# Side-chain chemistry of a minibinder against a T9SS type A sorting domain-containing protein

How can a small protein grip a surface of β-strands where exposed backbone, nonpolar side chains and charges lie close together? It must supply hydrogen-bond partners and cover greasy patches without stranding polar groups away from water. The target posing this problem is a T9SS type A sorting domain-containing protein from Verrucomicrobiaceae, possibly a single domain of it.

Target sequence: MSSSHAILPHPNLRRTLTMALLWLFAASLPLAANPERQAEHAVLYLAGQYEPEGFDFRSDIWQRDLNPNVGKAVRIQMFKGNDYRICVAVPPQSGVQIEAHLLDTTGKKIEQLIQTTEGSWGSVLHVKPPATGVYMLTIRRSGGAEITIPCSMISGYK

Starting binder, 63 residues: SEEEELQELDKELEQKGAPEQEYEFSKELSEEELQKELKEVLKELEAEMKEKFREFRERKRRQ

Here is the predicted structure of the unmutated complex.
Amino acid sequence: MSSSHAILPHPNLRRTLTMALLWLFAASLPLAANPERQAEHAVLYLAGQYEPEGFDFRSDIWQRDLNPNVGKAVRIQMFKGNDYRICVAVPPQSGVQIEAHLLDTTGKKIEQLIQTTEGSWGSVLHVKPPATGVYMLTIRRSGGAEITIPCSMISGYK
Amino acid sequence: SEEEELQELDKELEQKGAPEQEYEFSKELSEEELQKELKEVLKELEAEMKEKFREFRERKRRQ
């Protein structure tokens, strides 16, 4: 081969680089294959857009598996006078699409602004509740892949 | 105020890690059917919160 005249082959170097790439790939597998952390990361990304505006988010993240044939309804206590951001997300590259709505204490939708991500993997609801009380957040699949996927929610207010 | 006390209770429940209350529903439920089912659940949850608030206020009065 023409390269053998000027360059000494380094088979150990090639194997070392191959092993290093395999280790980098193996070290990244838990993060790439861990959809629970992906959903958690996604919902915190949405919430993080509002922390500079003074929203205080809860310290806990709600997370549950969302099967293809079901929706979830989540209890949220809200207080008149507060301005809420309710963030929901599935892993952004899962191919799953969701939608969310808030129901008041009588079970009816209230006025709310819904900001949905490109690709519909997440939503942020902007809500000033008209009354203090227990509300229900409904989370439904709105399209995409028919796989079970974790869904995360966090709420905050100012 | 009463509203501020209720918010204090809500924070207390959050910090204690109270069990989440969530419900599963079939994707086949219409919006009207879902609202009807959740209305009864919401009535129960509201009653539970009112009772917890009454107990909270009595606890504070003894302090």

The binder meets the target with two helices and an intervening strand. All structures and binding changes come from a model's predictions, and none is measured. Each step makes substitutions in the baseline, the best binder so far.

## Step 1: Tyr23Glu

The binder's strand residue Tyr23 pairs its backbone with the target's Ala73 and rests against Met136. Can glutamate take its place?

Predicted binding is far weaker, and the baseline stands. Backbone pairing survives, but the Met136 contact disappears, probably because a charged carboxylate is a poor cover for methionine.

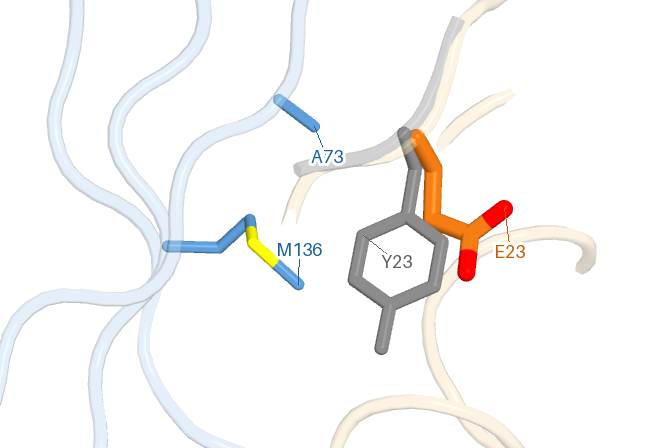
Tyr23Glu beside Ala73 and Met136, with the old side chain gray, the new one orange and target residues blue. Here and below, any dashes link polar atoms that lie close in one sampled model; the text follows the consensus of the predictions, so the two can differ.

## Step 2: Leu29Thr/Glu31Phe/Leu42Phe

The backbone of binder loop residue Leu29 bonds to the target's Arg140. In the second helix, Glu31 forms a salt bridge with target Lys109, and Leu42 touches target Thr105, Val134, Tyr135 and Met136. What follows from changing all three?

Predicted affinity is much lower. Thr29 keeps its bond, Phe31 trades the salt bridge for contact with target His101 and Leu103, and Phe42 loses Tyr135. The bulky rings may unseat the helix, but no substitution can be singled out.

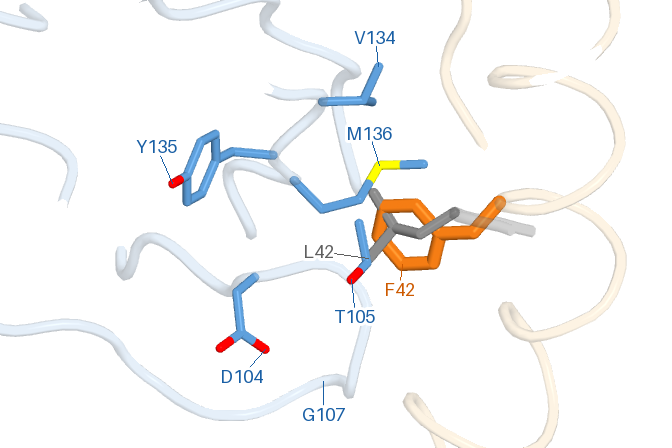
Leu42Phe near target Thr105, Val134, Tyr135 and Met136.

## Step 3: Phe25Arg

Phe25, on the binder's strand, pairs with the target's Gly71 and lies against Lys72, Ala73, Thr138 and Arg140. How does arginine fare here?

It is strongly disfavored by the calculation. The binder shifts, and Arg25 pairs with target Asn69 instead, close to Arg140. Lost ring contacts and repulsion between like charges are plausible causes.

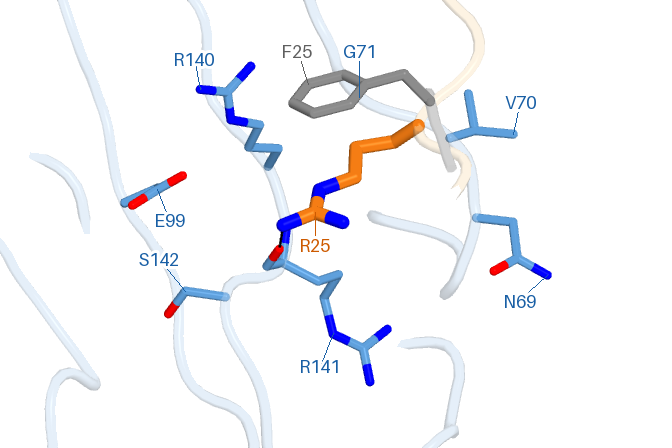
Phe25Arg near target Asn69, Gly71 and Arg140, with the old binder superposed on the new pose.

## Step 4: Glu24His

The binder's strand residue Glu24 touches the target's Val70 and forms a salt bridge with Lys72. What does histidine do?

It is predicted to impair binding severely. His24 reaches both residues but offers Lys72 only a hydrogen bond, and binder Gln21 loses its pairing with target Arg75. The negative charge probably helps secure the strand.

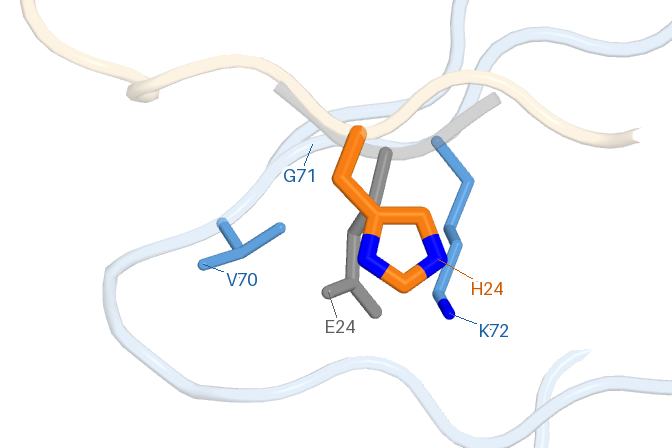
Glu24His beside target Val70, Gly71 and Lys72.

## Step 5: Glu46Gln

Glu46, in the binder's second helix, hydrogen-bonds to the backbone of the target's Val134. Does swapping acid for amide matter?

Predicted affinity is higher, and this becomes the baseline. Gln46 bonds to the backbones of both target Thr105 and Val134. An amide can donate as well as accept hydrogen bonds, which likely suits these partners.

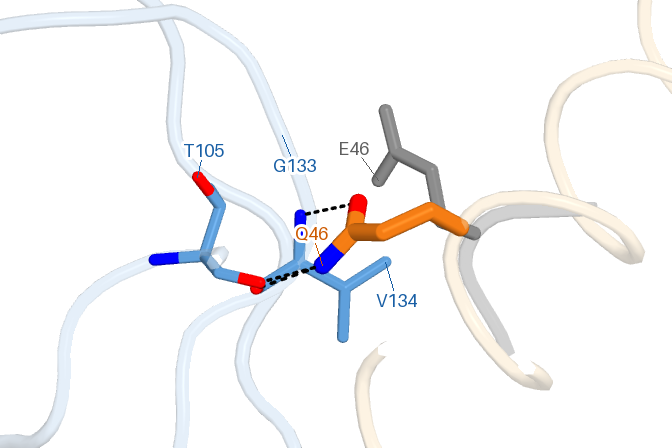
Glu46Gln among target Thr105, Gly133 and Val134.

## Step 6: Tyr23Phe/Phe25Ser/Gln46Glu

The binder's Tyr23 covers target Met136, Phe25 occupies the patch around target Gly71 and Thr138, and Gln46 bonds to target backbone. How does this trio of substitutions fare?

The variant is expected to be a much weaker binder and is dropped. The strand slides, putting Phe23 where Phe25 was, while Glu46 only grazes target Thr105. The slide suggests that the vacated patch attracts a ring, though the individual effects are inseparable.

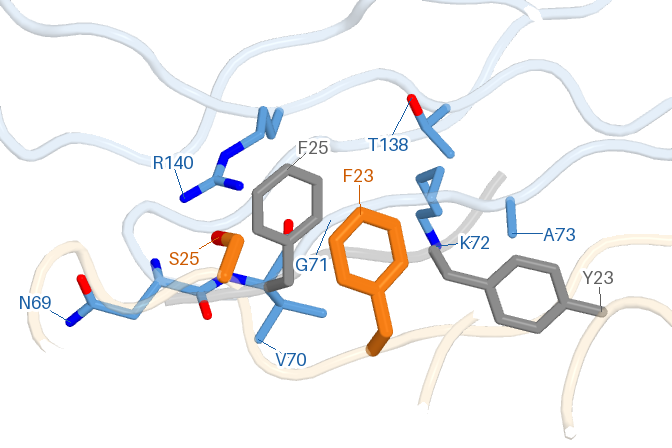
Phe25Ser and Tyr23Phe near target Gly71, Ala73 and Thr138, with the old binder overlaid on the new pose.

## Step 7: Glu40Asp

Glu40, in the binder's second helix, makes no lasting contact with the target. What does shortening it do?

Predicted binding is essentially unchanged, so Glu40 stays. Asp40 also lies clear of the target, which probably explains the indifference.

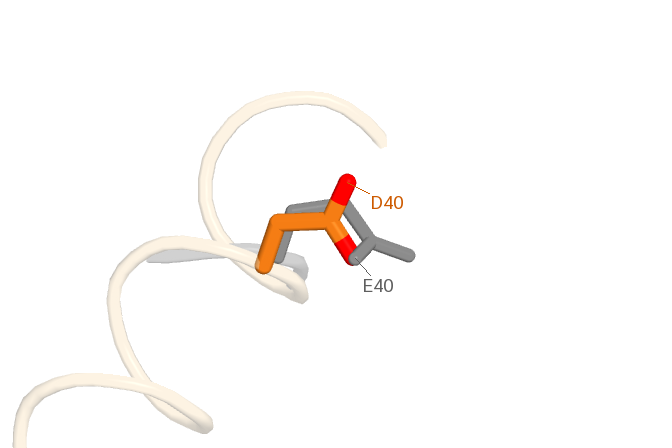
Glu40Asp, with no target residue near enough to show.

## Step 8: Lys27Ser

The binder's loop residue Lys27 touches the target's Asn69 and pairs with its backbone. What happens with a small hydroxyl side chain?

Predicted affinity holds about level, and the baseline is kept. Ser27 retains Asn69 and adds hydrogen bonds to target Val70, Gly71 and Arg140. These may merely replace bonds to water.

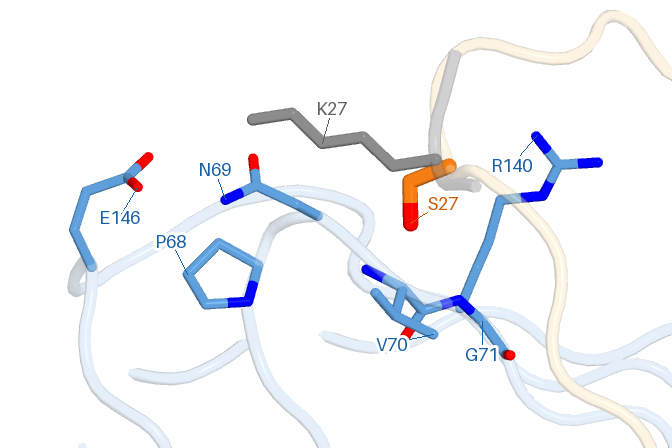
Lys27Ser near target Asn69, Val70, Gly71 and Arg140.

## Step 9: Glu14Ile/Tyr23Phe/Lys27Ser

Glu14, in the binder's first helix, forms a salt bridge with the target's Arg58 but sits near the like-charged Asp60. Binder Tyr23 touches target Met136, and Lys27 touches target Asn69. What does this combination do?

It is predicted to improve binding, and all three substitutions enter the baseline. Ile14 touches Arg58 without bringing a charge near Asp60, Phe23 still covers Met136, and Ser27 bonds as in step 8. Since serine alone was neutral, the gain may come from the other substitutions or from the combination.

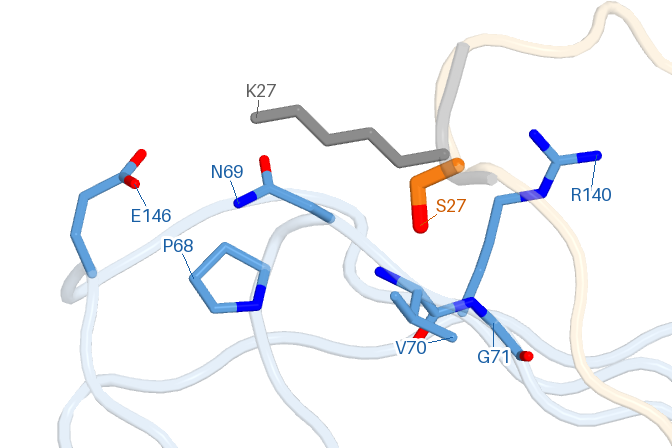
Lys27Ser in the combined variant, near target Asn69, Val70, Gly71 and Arg140.

## Step 10: Phe25Leu

The binder's Phe25 spans the target's surface from Gly71 and Ala73 to Thr138 and Arg140. Can another hydrophobic residue serve?

Predicted binding is weaker, so phenylalanine remains. Leu25 preserves the strand pairing and most contacts but misses Arg140. A broad ring apparently fills this patch better, perhaps also interacting with the arginine's positive charge.

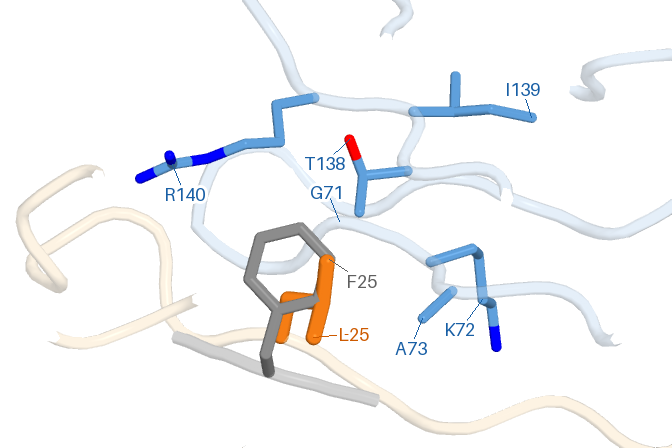
Phe25Leu near target Gly71, Ala73, Thr138 and Arg140.

## Step 11: Gln21Glu

Gln21, just before the binder's strand, lies against the target's Arg75 and pairs with its backbone. What does a negative charge do here?

The calculation shows no clear preference, and Gln21 is retained. Glu21 makes the same contacts and forms no salt bridge, so the charge seems to add little.

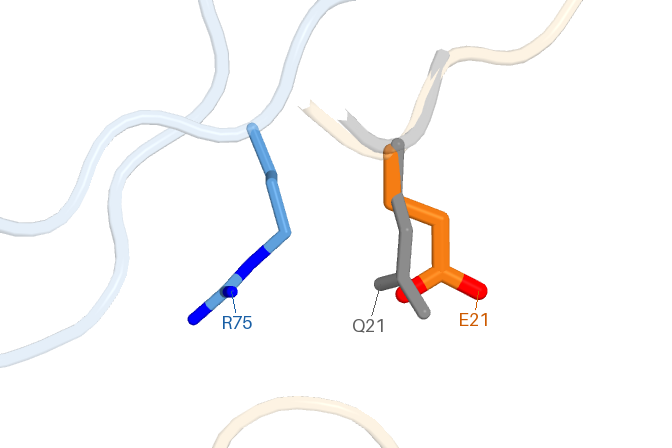
Gln21Glu beside target Arg75.

## Step 12: Gln46Glu

The binder's Gln46 hydrogen-bonds to the backbones of target Thr105 and Val134. What does restoring glutamate alone do in this baseline?

Predicted affinity is lower, and glutamine stays. Glu46 touches Thr105 but loses the hydrogen bonds, supporting the inference from step 5 that this site prefers an amide.

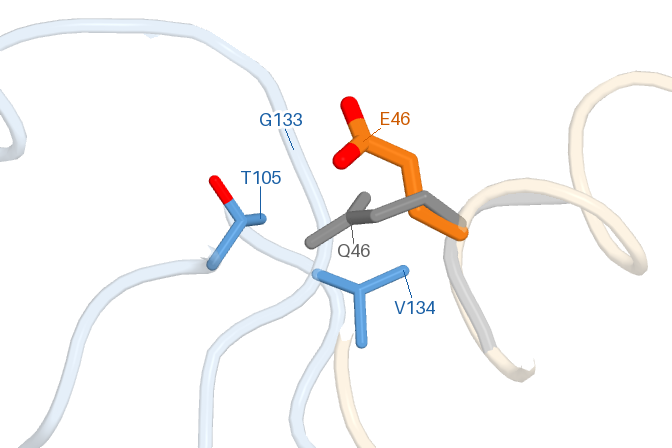
Gln46Glu near target Thr105, Gly133 and Val134.

## Step 13: Glu22Ala

On the binder's strand, Glu22 hydrogen-bonds to the target's Trp62, touches Val74 and forms a salt bridge with Arg64. What follows from trimming it to alanine?

Predicted binding is about the same, leaving the baseline in place. Ala22 keeps only a contact with Trp62. In contrast to position 24, this salt bridge seems dispensable, perhaps because water competes for it.

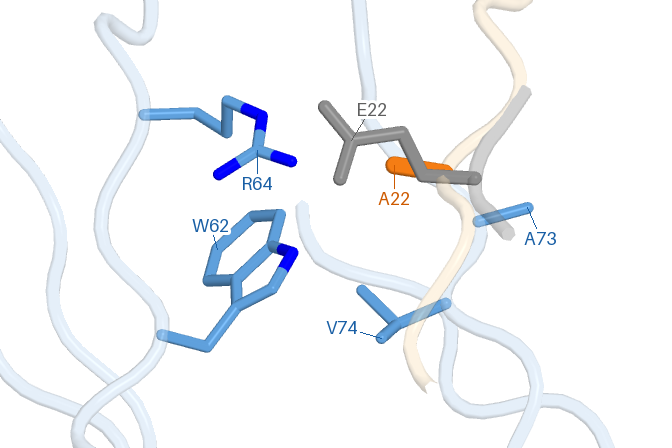
Glu22Ala near target Trp62, Arg64 and Val74.

## Step 14: Ile14Trp/Glu22Asp/Phe25Asp

The binder's Ile14 touches target Arg58, Glu22 engages target Trp62 and Arg64, and Phe25 sits by target Gly71 and Thr138. How do a large ring and two aspartates fare?

The set is heavily disfavored by the calculation. The binder moves: Trp14 reaches target Asp60 and Trp62, while Asp22 and Asp25 form salt bridges with target Lys72 and Arg140, respectively. No substitution is isolated, but the strand has slipped whenever Phe25 has given way to a polar residue.

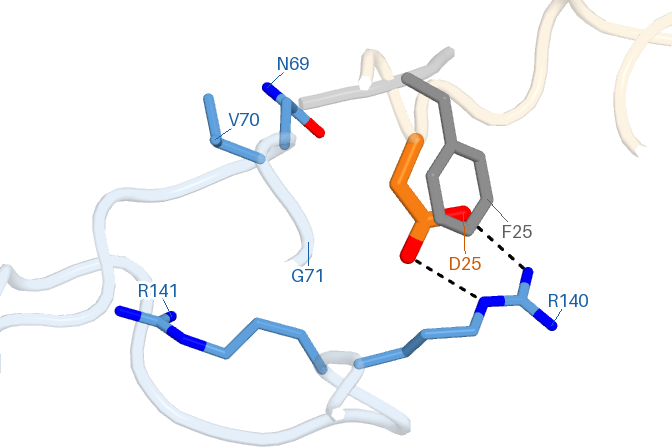
Phe25Asp near target Asn69, Val70 and Arg140, with the old binder superposed on the new pose.

## Step 15: Glu20Ile

Glu20, in the loop before the binder's strand, forms a salt bridge with the target's Arg58. What does a branched hydrocarbon do here?

The variant is expected to be a stronger binder and becomes the baseline. Ile20 gives up the salt bridge and settles against target Trp62. Covering that ring is probably worth more than the ion pair.

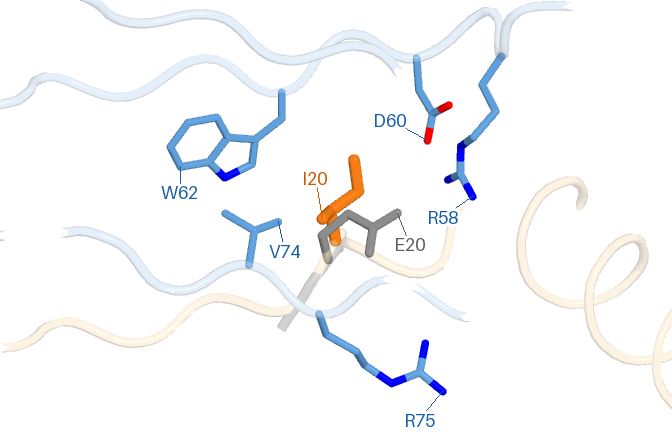
Glu20Ile near target Arg58, Asp60 and Trp62.

## Step 16: Met49Tyr

Met49, in the binder's second helix, only brushes the target's Arg75, Gln77 and Val134. How does tyrosine compare?

It is predicted to impair binding and is not kept. Tyr49 hydrogen-bonds to Gln77 and touches Val134, but binder Leu6 loses target Phe79. The ring may gain its contacts at the first helix's expense.

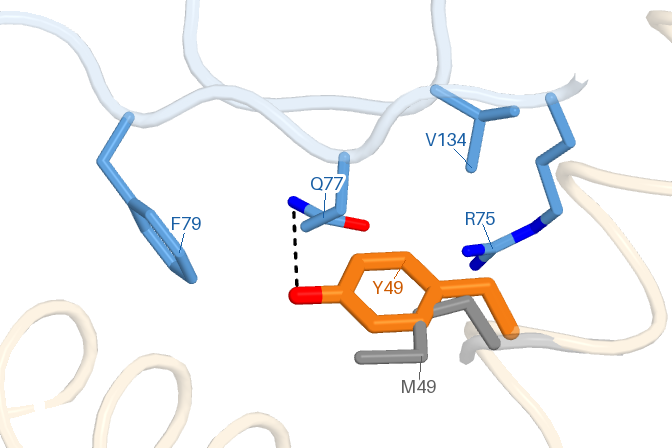
Met49Tyr near target Arg75, Gln77, Phe79 and Val134.

## Step 17: Gln21Trp

The binder's Gln21 touches the target's Arg75 and pairs with its backbone. What happens with an indole beside that arginine?

Predicted affinity is far lower, so Gln21 stays. Trp21 keeps both interactions, and the contacts do not explain the drop. Since glutamate was tolerated, bulk is one possibility.

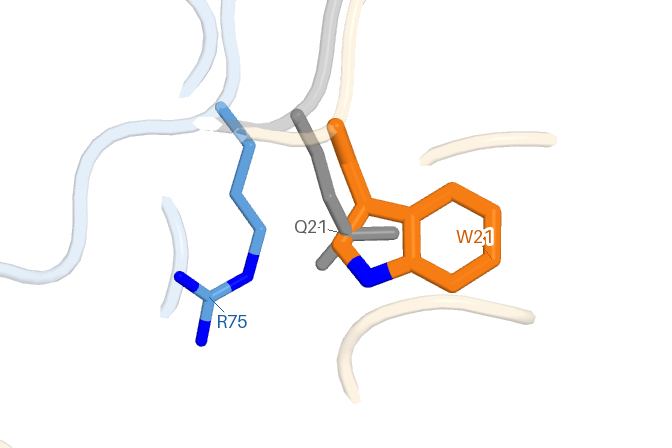
Gln21Trp beside target Arg75.

## Step 18: Leu38Gln

Leu38, in the binder's second helix, nestles against the target's Ala73 and Leu103. Can a polar residue of similar size stand in?

Predicted binding is much weaker, and leucine remains. Gln38 leaves Ala73 and touches target Met136, which binder Phe23 loses. An amide probably disrupts this nonpolar cluster.

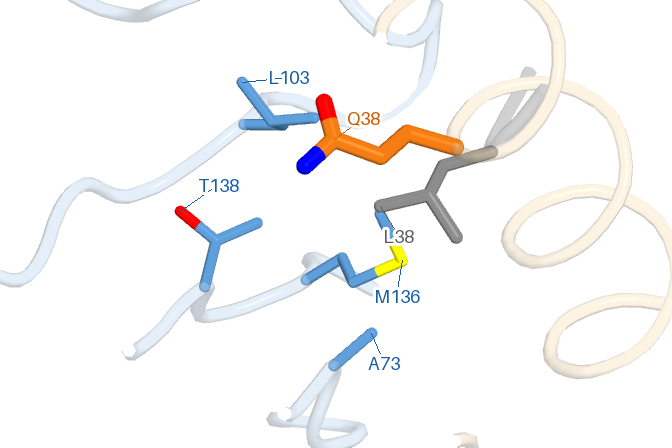
Leu38Gln among target Ala73, Leu103, Met136 and Thr138.

## Step 19: Asp10Thr

Asp10, in the binder's first helix, touches the target's Gln77 and Phe79. What does threonine do?

It is disfavored by the calculation, and Asp10 stays. Thr10 keeps Phe79 but loses Gln77, and that missing contact may account for the decline.

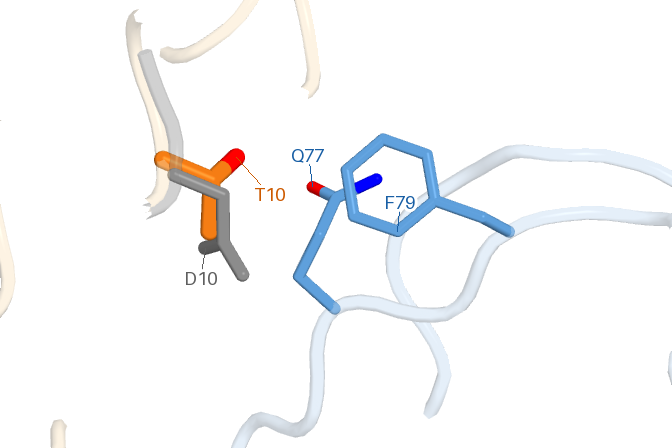
Asp10Thr beside target Gln77 and Phe79.

## What this target wants from a binder

The best design is the baseline from step 15, carrying Glu14Ile/Glu20Ile/Tyr23Phe/Lys27Ser/Glu46Gln. Its interface is confidently modelled, and its predicted binding is far stronger than that of the starting binder.

Final sequence: SEEEELQELDKELIQKGAPIQEFEFSSELSEEELQKELKEVLKELQAEMKEKFREFRERKRRQ

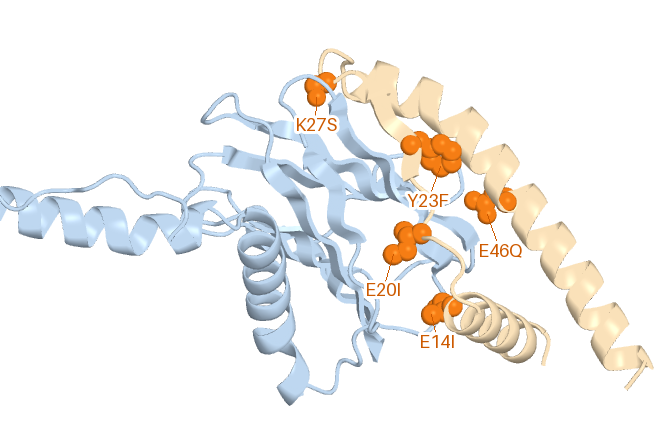
The final complex, with the target pale blue, the binder pale orange and side chains that differ from the start as orange spheres.

The predictions favor a binder whose residues 21, 23, 25 and 27 pair their backbones with the target's Arg75, Ala73, Gly71 and Asn69. Along this stretch they favor an aromatic ring at 23 over target Met136, glutamate at 24 beside target Lys72, and phenylalanine at 25 reaching target Thr138 and Arg140.

Elsewhere in the binder, they favor isoleucine at 20 against target Trp62, leucine at 38 against target Ala73 and Leu103, glutamine at 46 for the backbone of target Thr105 and Val134, and aspartate over threonine at 10. Ile14 and Leu42 fit the favored design, though neither position was varied alone. Positions 22, 27 and 40 tolerate the single substitutions tried.

The predictions argue against polar residues at 25 or 38, an acid at 23 or 46, histidine at 24, and bulky rings at 21 or 49. Overall, they favor keeping the strand in register and the nonpolar patches covered, while extra salt bridges or hydrogen bonds are no guarantee of a gain.